# Fitting a nanobody to a GK1464-like domain

How can a single binder satisfy a surface that is both charged and greasy? The site on this GK1464-like domain-containing protein from Paenibacillus combines an acidic helix with strands that mix hydrophobic and charged side chains. Covering such a surface displaces water, and any polar group buried along the way needs a new partner.

All structures and binding effects here are computed, and none has been measured.

Target sequence: MTTTHNASTPLQAIEDELERSAARIMADFAVDSCVAFVGKEKEDRLHAGYSVRRGNDFILIRRLHAATAAGGYRPVEDRWTLEIDNRVAGEGYPDVEAALDAAGIFTRK

Starting nanobody: QVQLVESGGGLVQAGGSLRLSCAASGFTISDNPMHWYRQAPGKEREWVAAISISGRSTHYADSVKGRFTISRDNAKNTVYLQMNSLKPEDTAVYYCNVIIFRGDSTAQEYWGQGTQVTVSS

This is the structural model for those sequences.
Amino acid sequence: MTTTHNASTPLQAIEDELERSAARIMADFAVDSCVAFVGKEKEDRLHAGYSVRRGNDFILIRRLHAATAAGGYRPVEDRWTLEIDNRVAGEGYPDVEAALDAAGIFTRK
Amino acid sequence: QVQLVESGGGLVQAGGSLRLSCAASGFTISDNPMHWYRQAPGKEREWVAAISISGRSTHYADSVKGRFTISRDNAKNTVYLQMNSLKPEDTAVYYCNVIIFRGDSTAQEYWGQGTQVTVSS
């Protein structure tokens, strides 16, 4: 009653998209896990991307999103930030694959 | 001031169940994904479970899949870990964890003090 499958909330929509992409990353790259990450900064701003585990390393690949007039969220920048163990390890990556490579995470081939 | 307080740990026999709680203050869990970790004596901290900001997606370490369930109650600002079919290998201190973004887009990680779970054979 409190949740319907016919309409996703704006947060559910971005999470669903990220989960589909996380499954592709998990299939293609040598990681122990990859899950969608969404962290709100403000009501109209969130950081979204992927939480990745390899061994004992916590890896976060994220970019800033802003609320849209249509009620969803979209990236406000095309560049990704890489964090390793909660410290920024690099910024300005053009895609998630570049950030994974910088973290030393290779494809499964 | 961000605070996470775990409770519900204790001593149980193998096969038993426990429900852990993580009460949050100083932020709203409705804005953040939430995680459980554990650390057994002499071992490194390991990730156990995660729940998404909306609560629709949950994820588990292979060692606990099918036995543990993470859930959230945003009205109580509390996250739960239901642990069933407990094994001696589940003996550990259990911690909840959150990463919070501040207005300057920096992230800060917070941990609770932990709650001890001991599973006797």

Residues are numbered sequentially along each chain, without an antibody numbering scheme. Each design makes one change to the template, the best nanobody so far, and is compared with it.

## 1. Pro33Ser

In CDR1, Pro33 rests against the target's Phe37 and Val38. What happens when it becomes serine?

Predicted affinity rises sharply, and this design becomes the template. Ser33 still touches Phe37, and now hydrogen-bonds to the Val38 backbone through both its own backbone and its hydroxyl. Proline lacks an amide hydrogen, so replacing it probably lets the loop pair with the target strand.

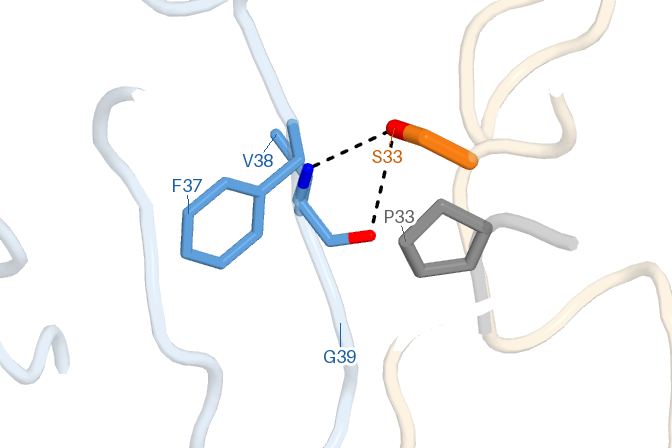
Pro33Ser beside target Phe37, Val38 and Gly39, with the old side chain gray, the new one orange and target residues blue. These views use one predicted model apiece and draw its polar contacts as dashes; a bond that most other predictions lack is treated as absent in the text.

## 2. Ser52Tyr

Ser52 in CDR2 touches and hydrogen-bonds to Glu15 on the target helix. How does a tyrosine fare here?

The change is predicted to stabilize the complex greatly and is carried forward. Tyr52 lies against target Glu15, Glu19 and Ala36, with hydrogen bonds to Glu19 and the Ala36 backbone. Its long ring and polar tip appear to bridge helix and strand.

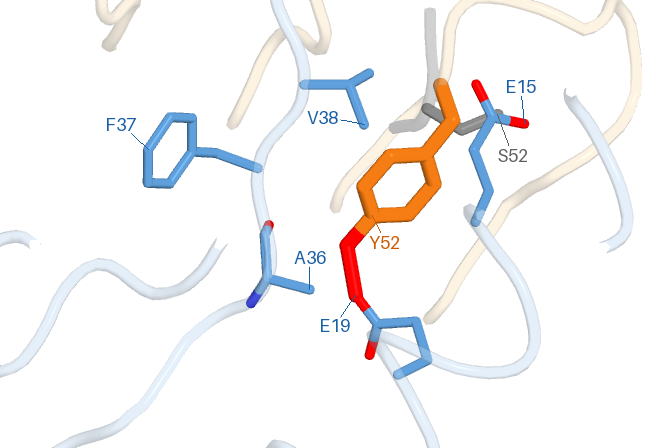
Ser52Tyr with target Glu15, Glu19 and Ala36.

## 3. Ser33Met

Ser33 hydrogen-bonds to the backbone of target Val38. What does a long, nonpolar methionine do there?

Predicted affinity falls steeply. Met33 keeps the backbone pairing and contacts target Ala36, Phe37 and Val38, but the binder's Tyr52 loses its hold on Ala36. The two side chains probably compete for space.

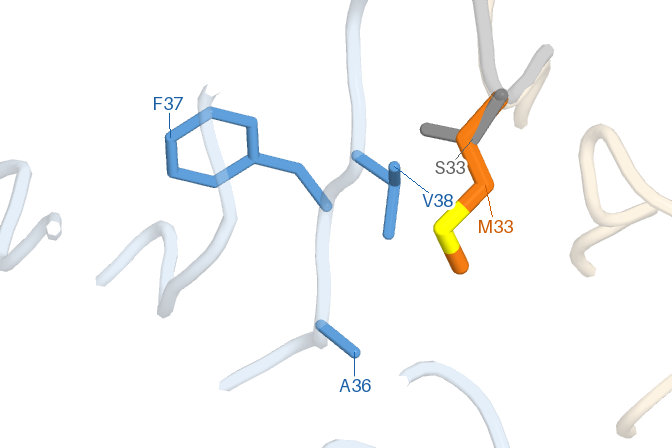
Ser33Met with target Ala36, Phe37 and Val38.

## 4. Ser54Trp

Ser54 in CDR2 touches target Leu11 and Gln12 and hydrogen-bonds to Glu15. What follows if tryptophan replaces it?

The change is predicted to destabilize the complex. Trp54 keeps only the Gln12 contact, and the binder's Ile53 leaves target Lys40. The bulky ring likely shifts the loop, sacrificing its hydrogen bonds to Glu15.

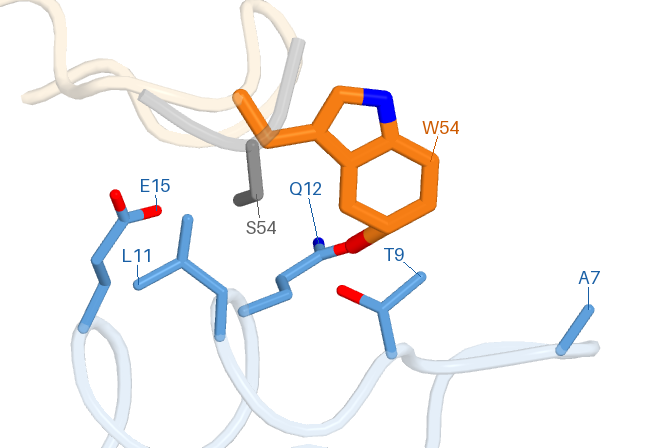
Ser54Trp with target Leu11, Gln12 and Glu15.

## 5. Ala107Leu

Ala107 in CDR3 only grazes target Leu60, Glu83 and Asn86. Does leucine make a difference?

Predicted affinity holds roughly steady, so alanine stays. Leu107 reaches target Phe37, His47, Leu60 and Arg62, and its backbone hydrogen-bonds to Glu83 and Asn86. However, the binder's Phe101 gives up Phe37 and Arg62, so gains and losses may cancel.

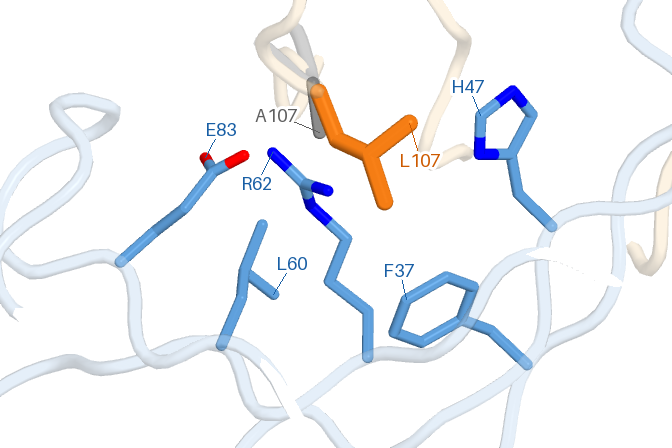
Ala107Leu with target Phe37, His47, Leu60 and Arg62.

## 6. Ser33Ile

How does branched isoleucine compare with Ser33, which hydrogen-bonds to target Val38?

Predicted affinity decreases. Ile33 retains the backbone pairing and touches target Ala36, Phe37 and Val38, while the binder's Tyr52 again loses its hydrogen bond to Ala36. As with methionine, crowding is the likely cost.

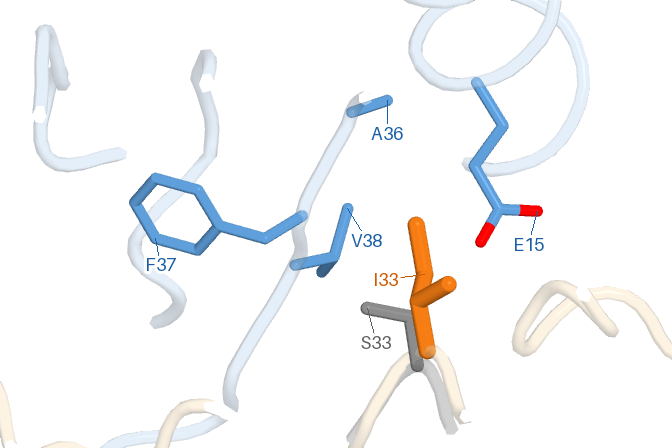
Ser33Ile with target Ala36, Phe37 and Val38.

## 7. Ser57Gly

Ser57 in CDR2 makes only glancing contact with target Glu15 and Asp16. What is the effect of removing its side chain?

Predicted affinity falls. Gly57 has no lasting contact with the target. So little is lost that contacts hardly explain the result, though glycine may loosen the loop or leave the nearby acids without a potential partner.

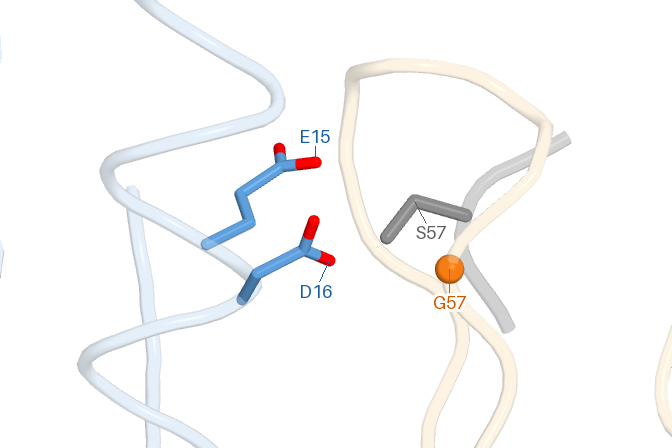
Ser57Gly with target Glu15 and Asp16.

## 8. Ile53Leu

Ile53 in CDR2 nestles against target Leu11, Val38 and Lys40, with its backbone hydrogen-bonded to Glu15. Does the position distinguish between isomers?

Predicted affinity is essentially unchanged, and isoleucine remains. Leu53 makes the same contacts, although the binder's Tyr52 drops its hydrogen bond to target Glu19. Either branching pattern seems to suit this hydrophobic patch.

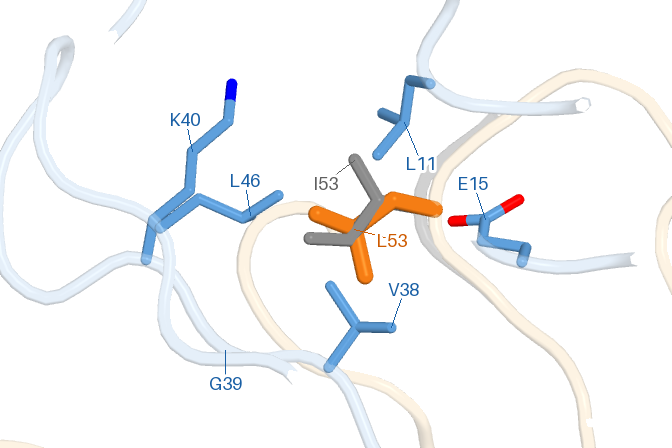
Ile53Leu with target Leu11, Glu15, Val38 and Lys40.

## 9. Ser33Pro

Ser33 pairs with the backbone of target Val38. With Tyr52 now in the binder, what does restoring proline do?

It is predicted to destabilize the complex severely. Pro33 touches Val38 without hydrogen-bonding, and the binder's Asp31 loses its backbone pairing with target Lys40. The disruption appears to spread along the loop.

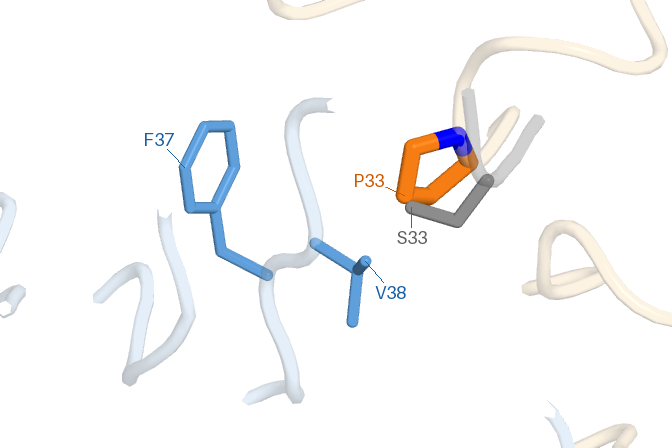
Ser33Pro with target Phe37 and Val38.

## 10. Ala107Phe

Ala107 sits just within reach of target Leu60, Glu83 and Asn86. How does an aromatic ring fare in its place?

Predicted affinity increases, and Phe107 joins the template. It covers target Phe37, Gly39, His47, Leu60 and Arg62, while its backbone hydrogen-bonds to Glu83 and Asn86. The binder's Phe101 yields Phe37 and Arg62, as it does with leucine, but the broader ring also reaches Gly39 and probably fills the space well enough to outweigh that loss.

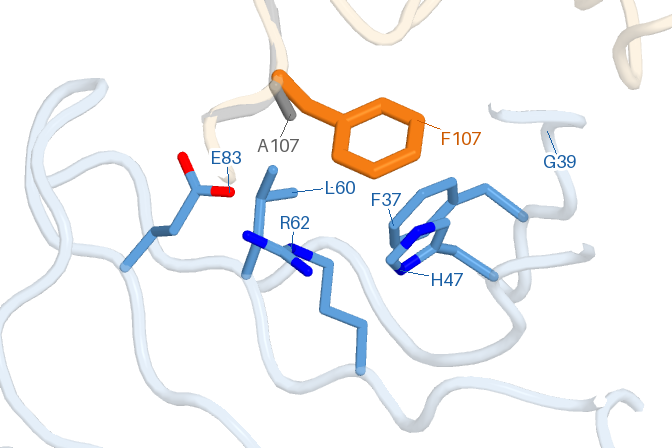
Ala107Phe with target Phe37, Gly39, His47, Leu60 and Arg62.

## 11. Tyr52Ser

Tyr52 spans target Glu15, Glu19 and Ala36. What happens if it reverts to serine now that the binder has Phe107?

There is a large fall in predicted affinity. Ser52 engages only Glu15, and the binder's Ser57 loses its own contact with that residue. Serine seems too short to link the helix to the strand.

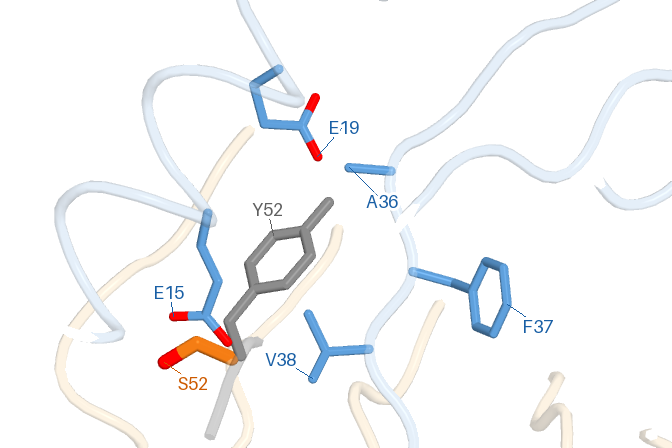
Tyr52Ser with target Glu15, Glu19 and Ala36.

## 12. Ser57Asn

In the current template, Ser57 hydrogen-bonds to target Glu15 and Asp16. How does asparagine compare?

Predicted affinity barely moves, so serine is retained. Asn57 preserves those bonds and touches target Gln12. Together with the glycine result, this suggests that a small hydrogen-bond donor suits the position.

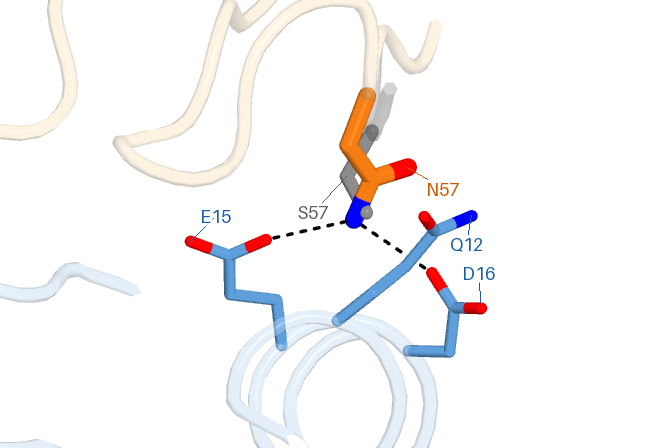
Ser57Asn with target Gln12, Glu15 and Asp16.

## 13. Tyr52Arg

Tyr52 contacts target Glu15 and hydrogen-bonds to Glu19 and the Ala36 backbone. What does a positive charge do beside this acidic helix?

Arginine is predicted to destabilize the complex. It forms salt bridges with target Asp16 and Glu19 but abandons Ala36, and the binder's Ser54 and Ser57 lose hydrogen bonds to Glu15. Charge pairing apparently cannot replace the tyrosine's fit between helix and strand.

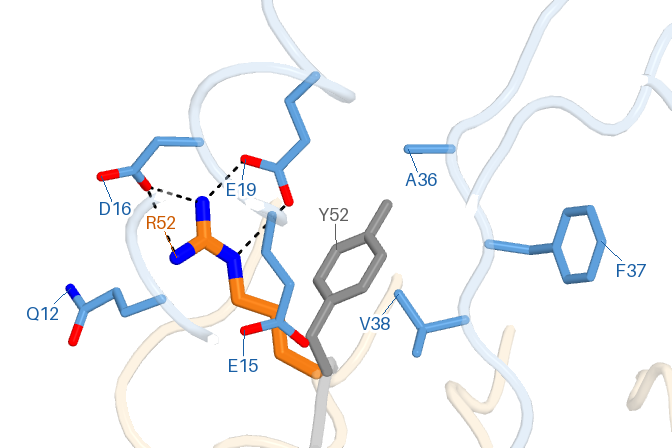
Tyr52Arg with target Glu15, Asp16, Glu19 and Ala36.

## 14. Phe107His

Phe107 lies against target Phe37, Gly39, His47, Leu60 and Arg62. How does a smaller, polar ring behave?

Predicted affinity decreases. His107 keeps Leu60 but turns toward target Glu83 and Asn86, hydrogen-bonding to them, while the binder's Phe101 reclaims Phe37 and Arg62. The polar bonds probably fail to repay the lost nonpolar burial.

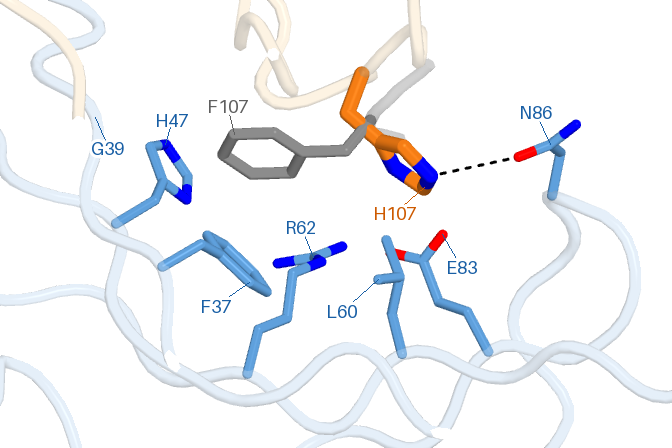
Phe107His with target Phe37, Leu60, Glu83 and Asn86.

## 15. Ser33Gly

Ser33 bonds to target Val38 through both backbone and hydroxyl. What happens with glycine, which has only the backbone?

Predicted affinity stays about level, and the template keeps serine. Gly33 maintains the pairing with Val38. The hydroxyl therefore looks dispensable, which suggests that the gain in design 1 comes mainly from removing proline.

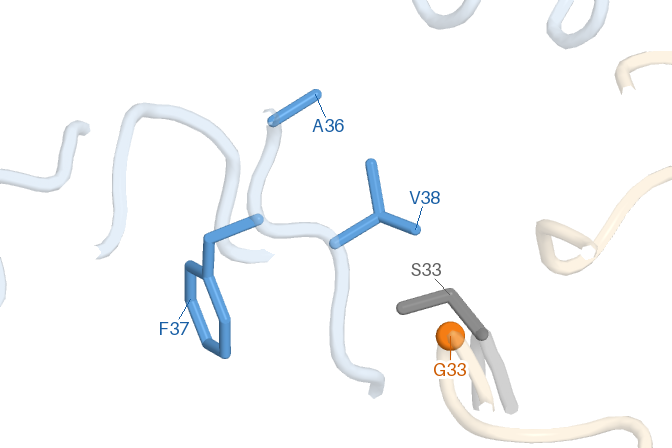
Ser33Gly with target Ala36, Phe37 and Val38.

## 16. Ser33Pro

Ser33 still pairs with target Val38. How does proline fare in the template that carries Phe107?

Predicted affinity falls, though less steeply than in design 9. Pro33 again merely touches Val38, and the binder's Asp31 again loses its backbone bond to target Lys40. Broken strand pairing remains the likely cause.

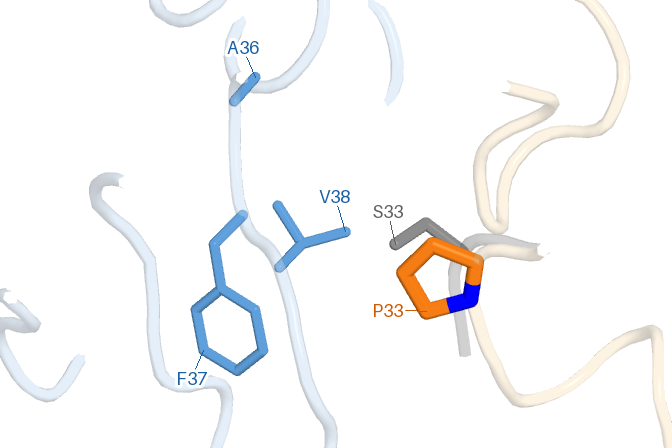
Ser33Pro with target Ala36, Phe37 and Val38.

## 17. Glu109Asp

Glu109 in CDR3 forms a salt bridge with target Arg53 and leans on Phe58. Does the length of this acid matter?

Predicted affinity is much the same, so glutamate stays. Asp109 keeps both interactions, and Tyr37 in the binder's framework gains a hydrogen bond to Arg53. Either acid seems able to reach the flexible arginine.

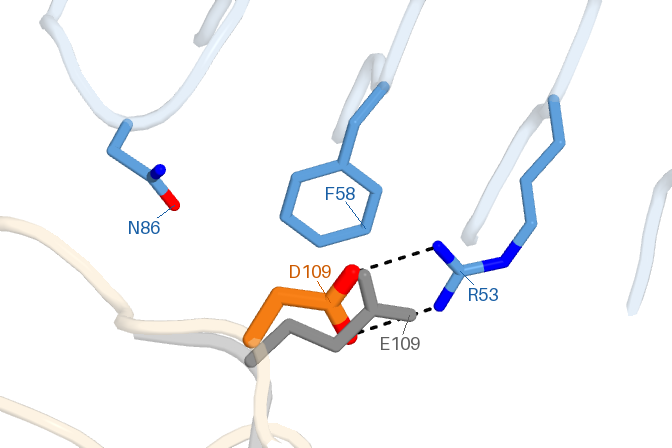
Glu109Asp with target Arg53, Phe58 and Asn86.

## 18. Ser33Met

With Phe107 in the binder, what comes of exchanging Ser33, the partner of target Val38, for methionine?

The change is predicted to destabilize the complex, though less than in design 3. Met33 touches target Ala36 and Phe37 but no longer pairs with Val38, and the binder's Tyr52 loses its bond to Ala36. Crowding again fits the result.

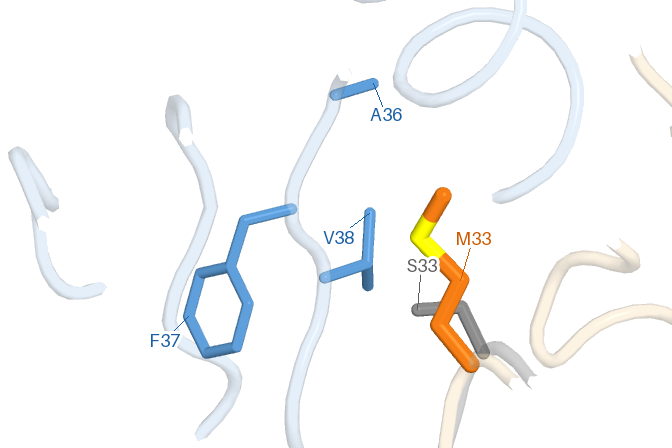
Ser33Met with target Ala36, Phe37 and Val38.

## 19. His35Ile

His35 in CDR1 brushes the target's Val35, Ala36 and Phe37. What does isoleucine do beside these nonpolar residues?

Predicted affinity decreases. Ile35 makes no persistent target contact, and the binder's Phe107 loses its backbone bond to target Asn86. That bond also vanishes in neutral designs, so the contacts leave this result largely unexplained.

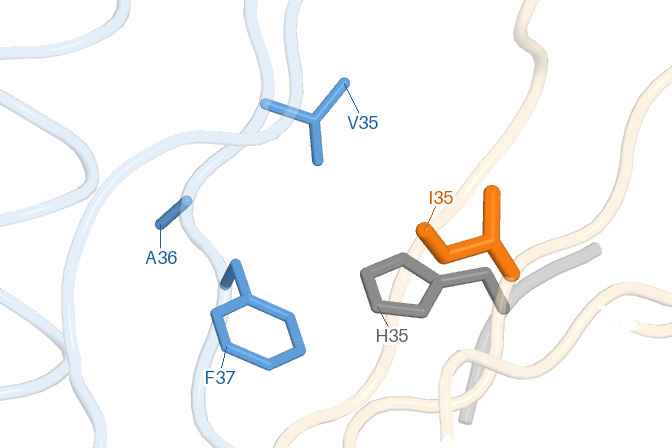
His35Ile with target Val35, Ala36 and Phe37.

## What this target wants from a binder

Design 10 is the best overall, carrying Pro33Ser, Ser52Tyr and Ala107Phe. Its modelled interface is confident, and its predicted affinity is far above that of the starting nanobody.

Its sequence: QVQLVESGGGLVQAGGSLRLSCAASGFTISDNSMHWYRQAPGKEREWVAAIYISGRSTHYADSVKGRFTISRDNAKNTVYLQMNSLKPEDTAVYYCNVIIFRGDSTFQEYWGQGTQVTVSS

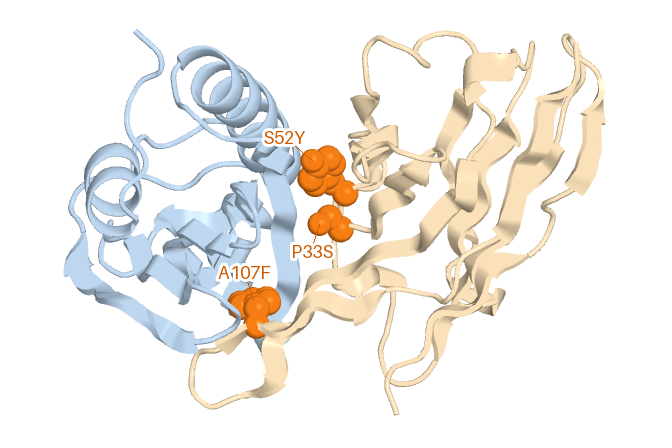
The whole final complex, with the target pale blue, the binder pale orange and side chains that differ from the start as orange spheres.

The predictions favor a CDR1 that pairs backbone to backbone with target Val38 and Lys40. Binder position 33 should be serine or glycine, avoiding proline, which cannot make that pairing, and methionine or isoleucine, which appear to crowd the binder's Tyr52. Histidine is preferred to isoleucine at binder position 35.

In CDR2, they favor tyrosine at 52 to link the target's helix to Ala36, isoleucine or leucine at 53 against target Leu11 and Val38, and small polar residues facing target Glu15: serine at 54 and serine or asparagine at 57. Serine or arginine at 52, tryptophan at 54 and glycine at 57 all lower predicted affinity.

In CDR3, they favor phenylalanine at 107 over the target patch around Phe37, His47 and Leu60, where leucine offers no net gain over alanine and histidine falls short of phenylalanine. Either acid at 109 can partner target Arg53. Throughout, a new contact is best weighed against what it costs the neighboring residues.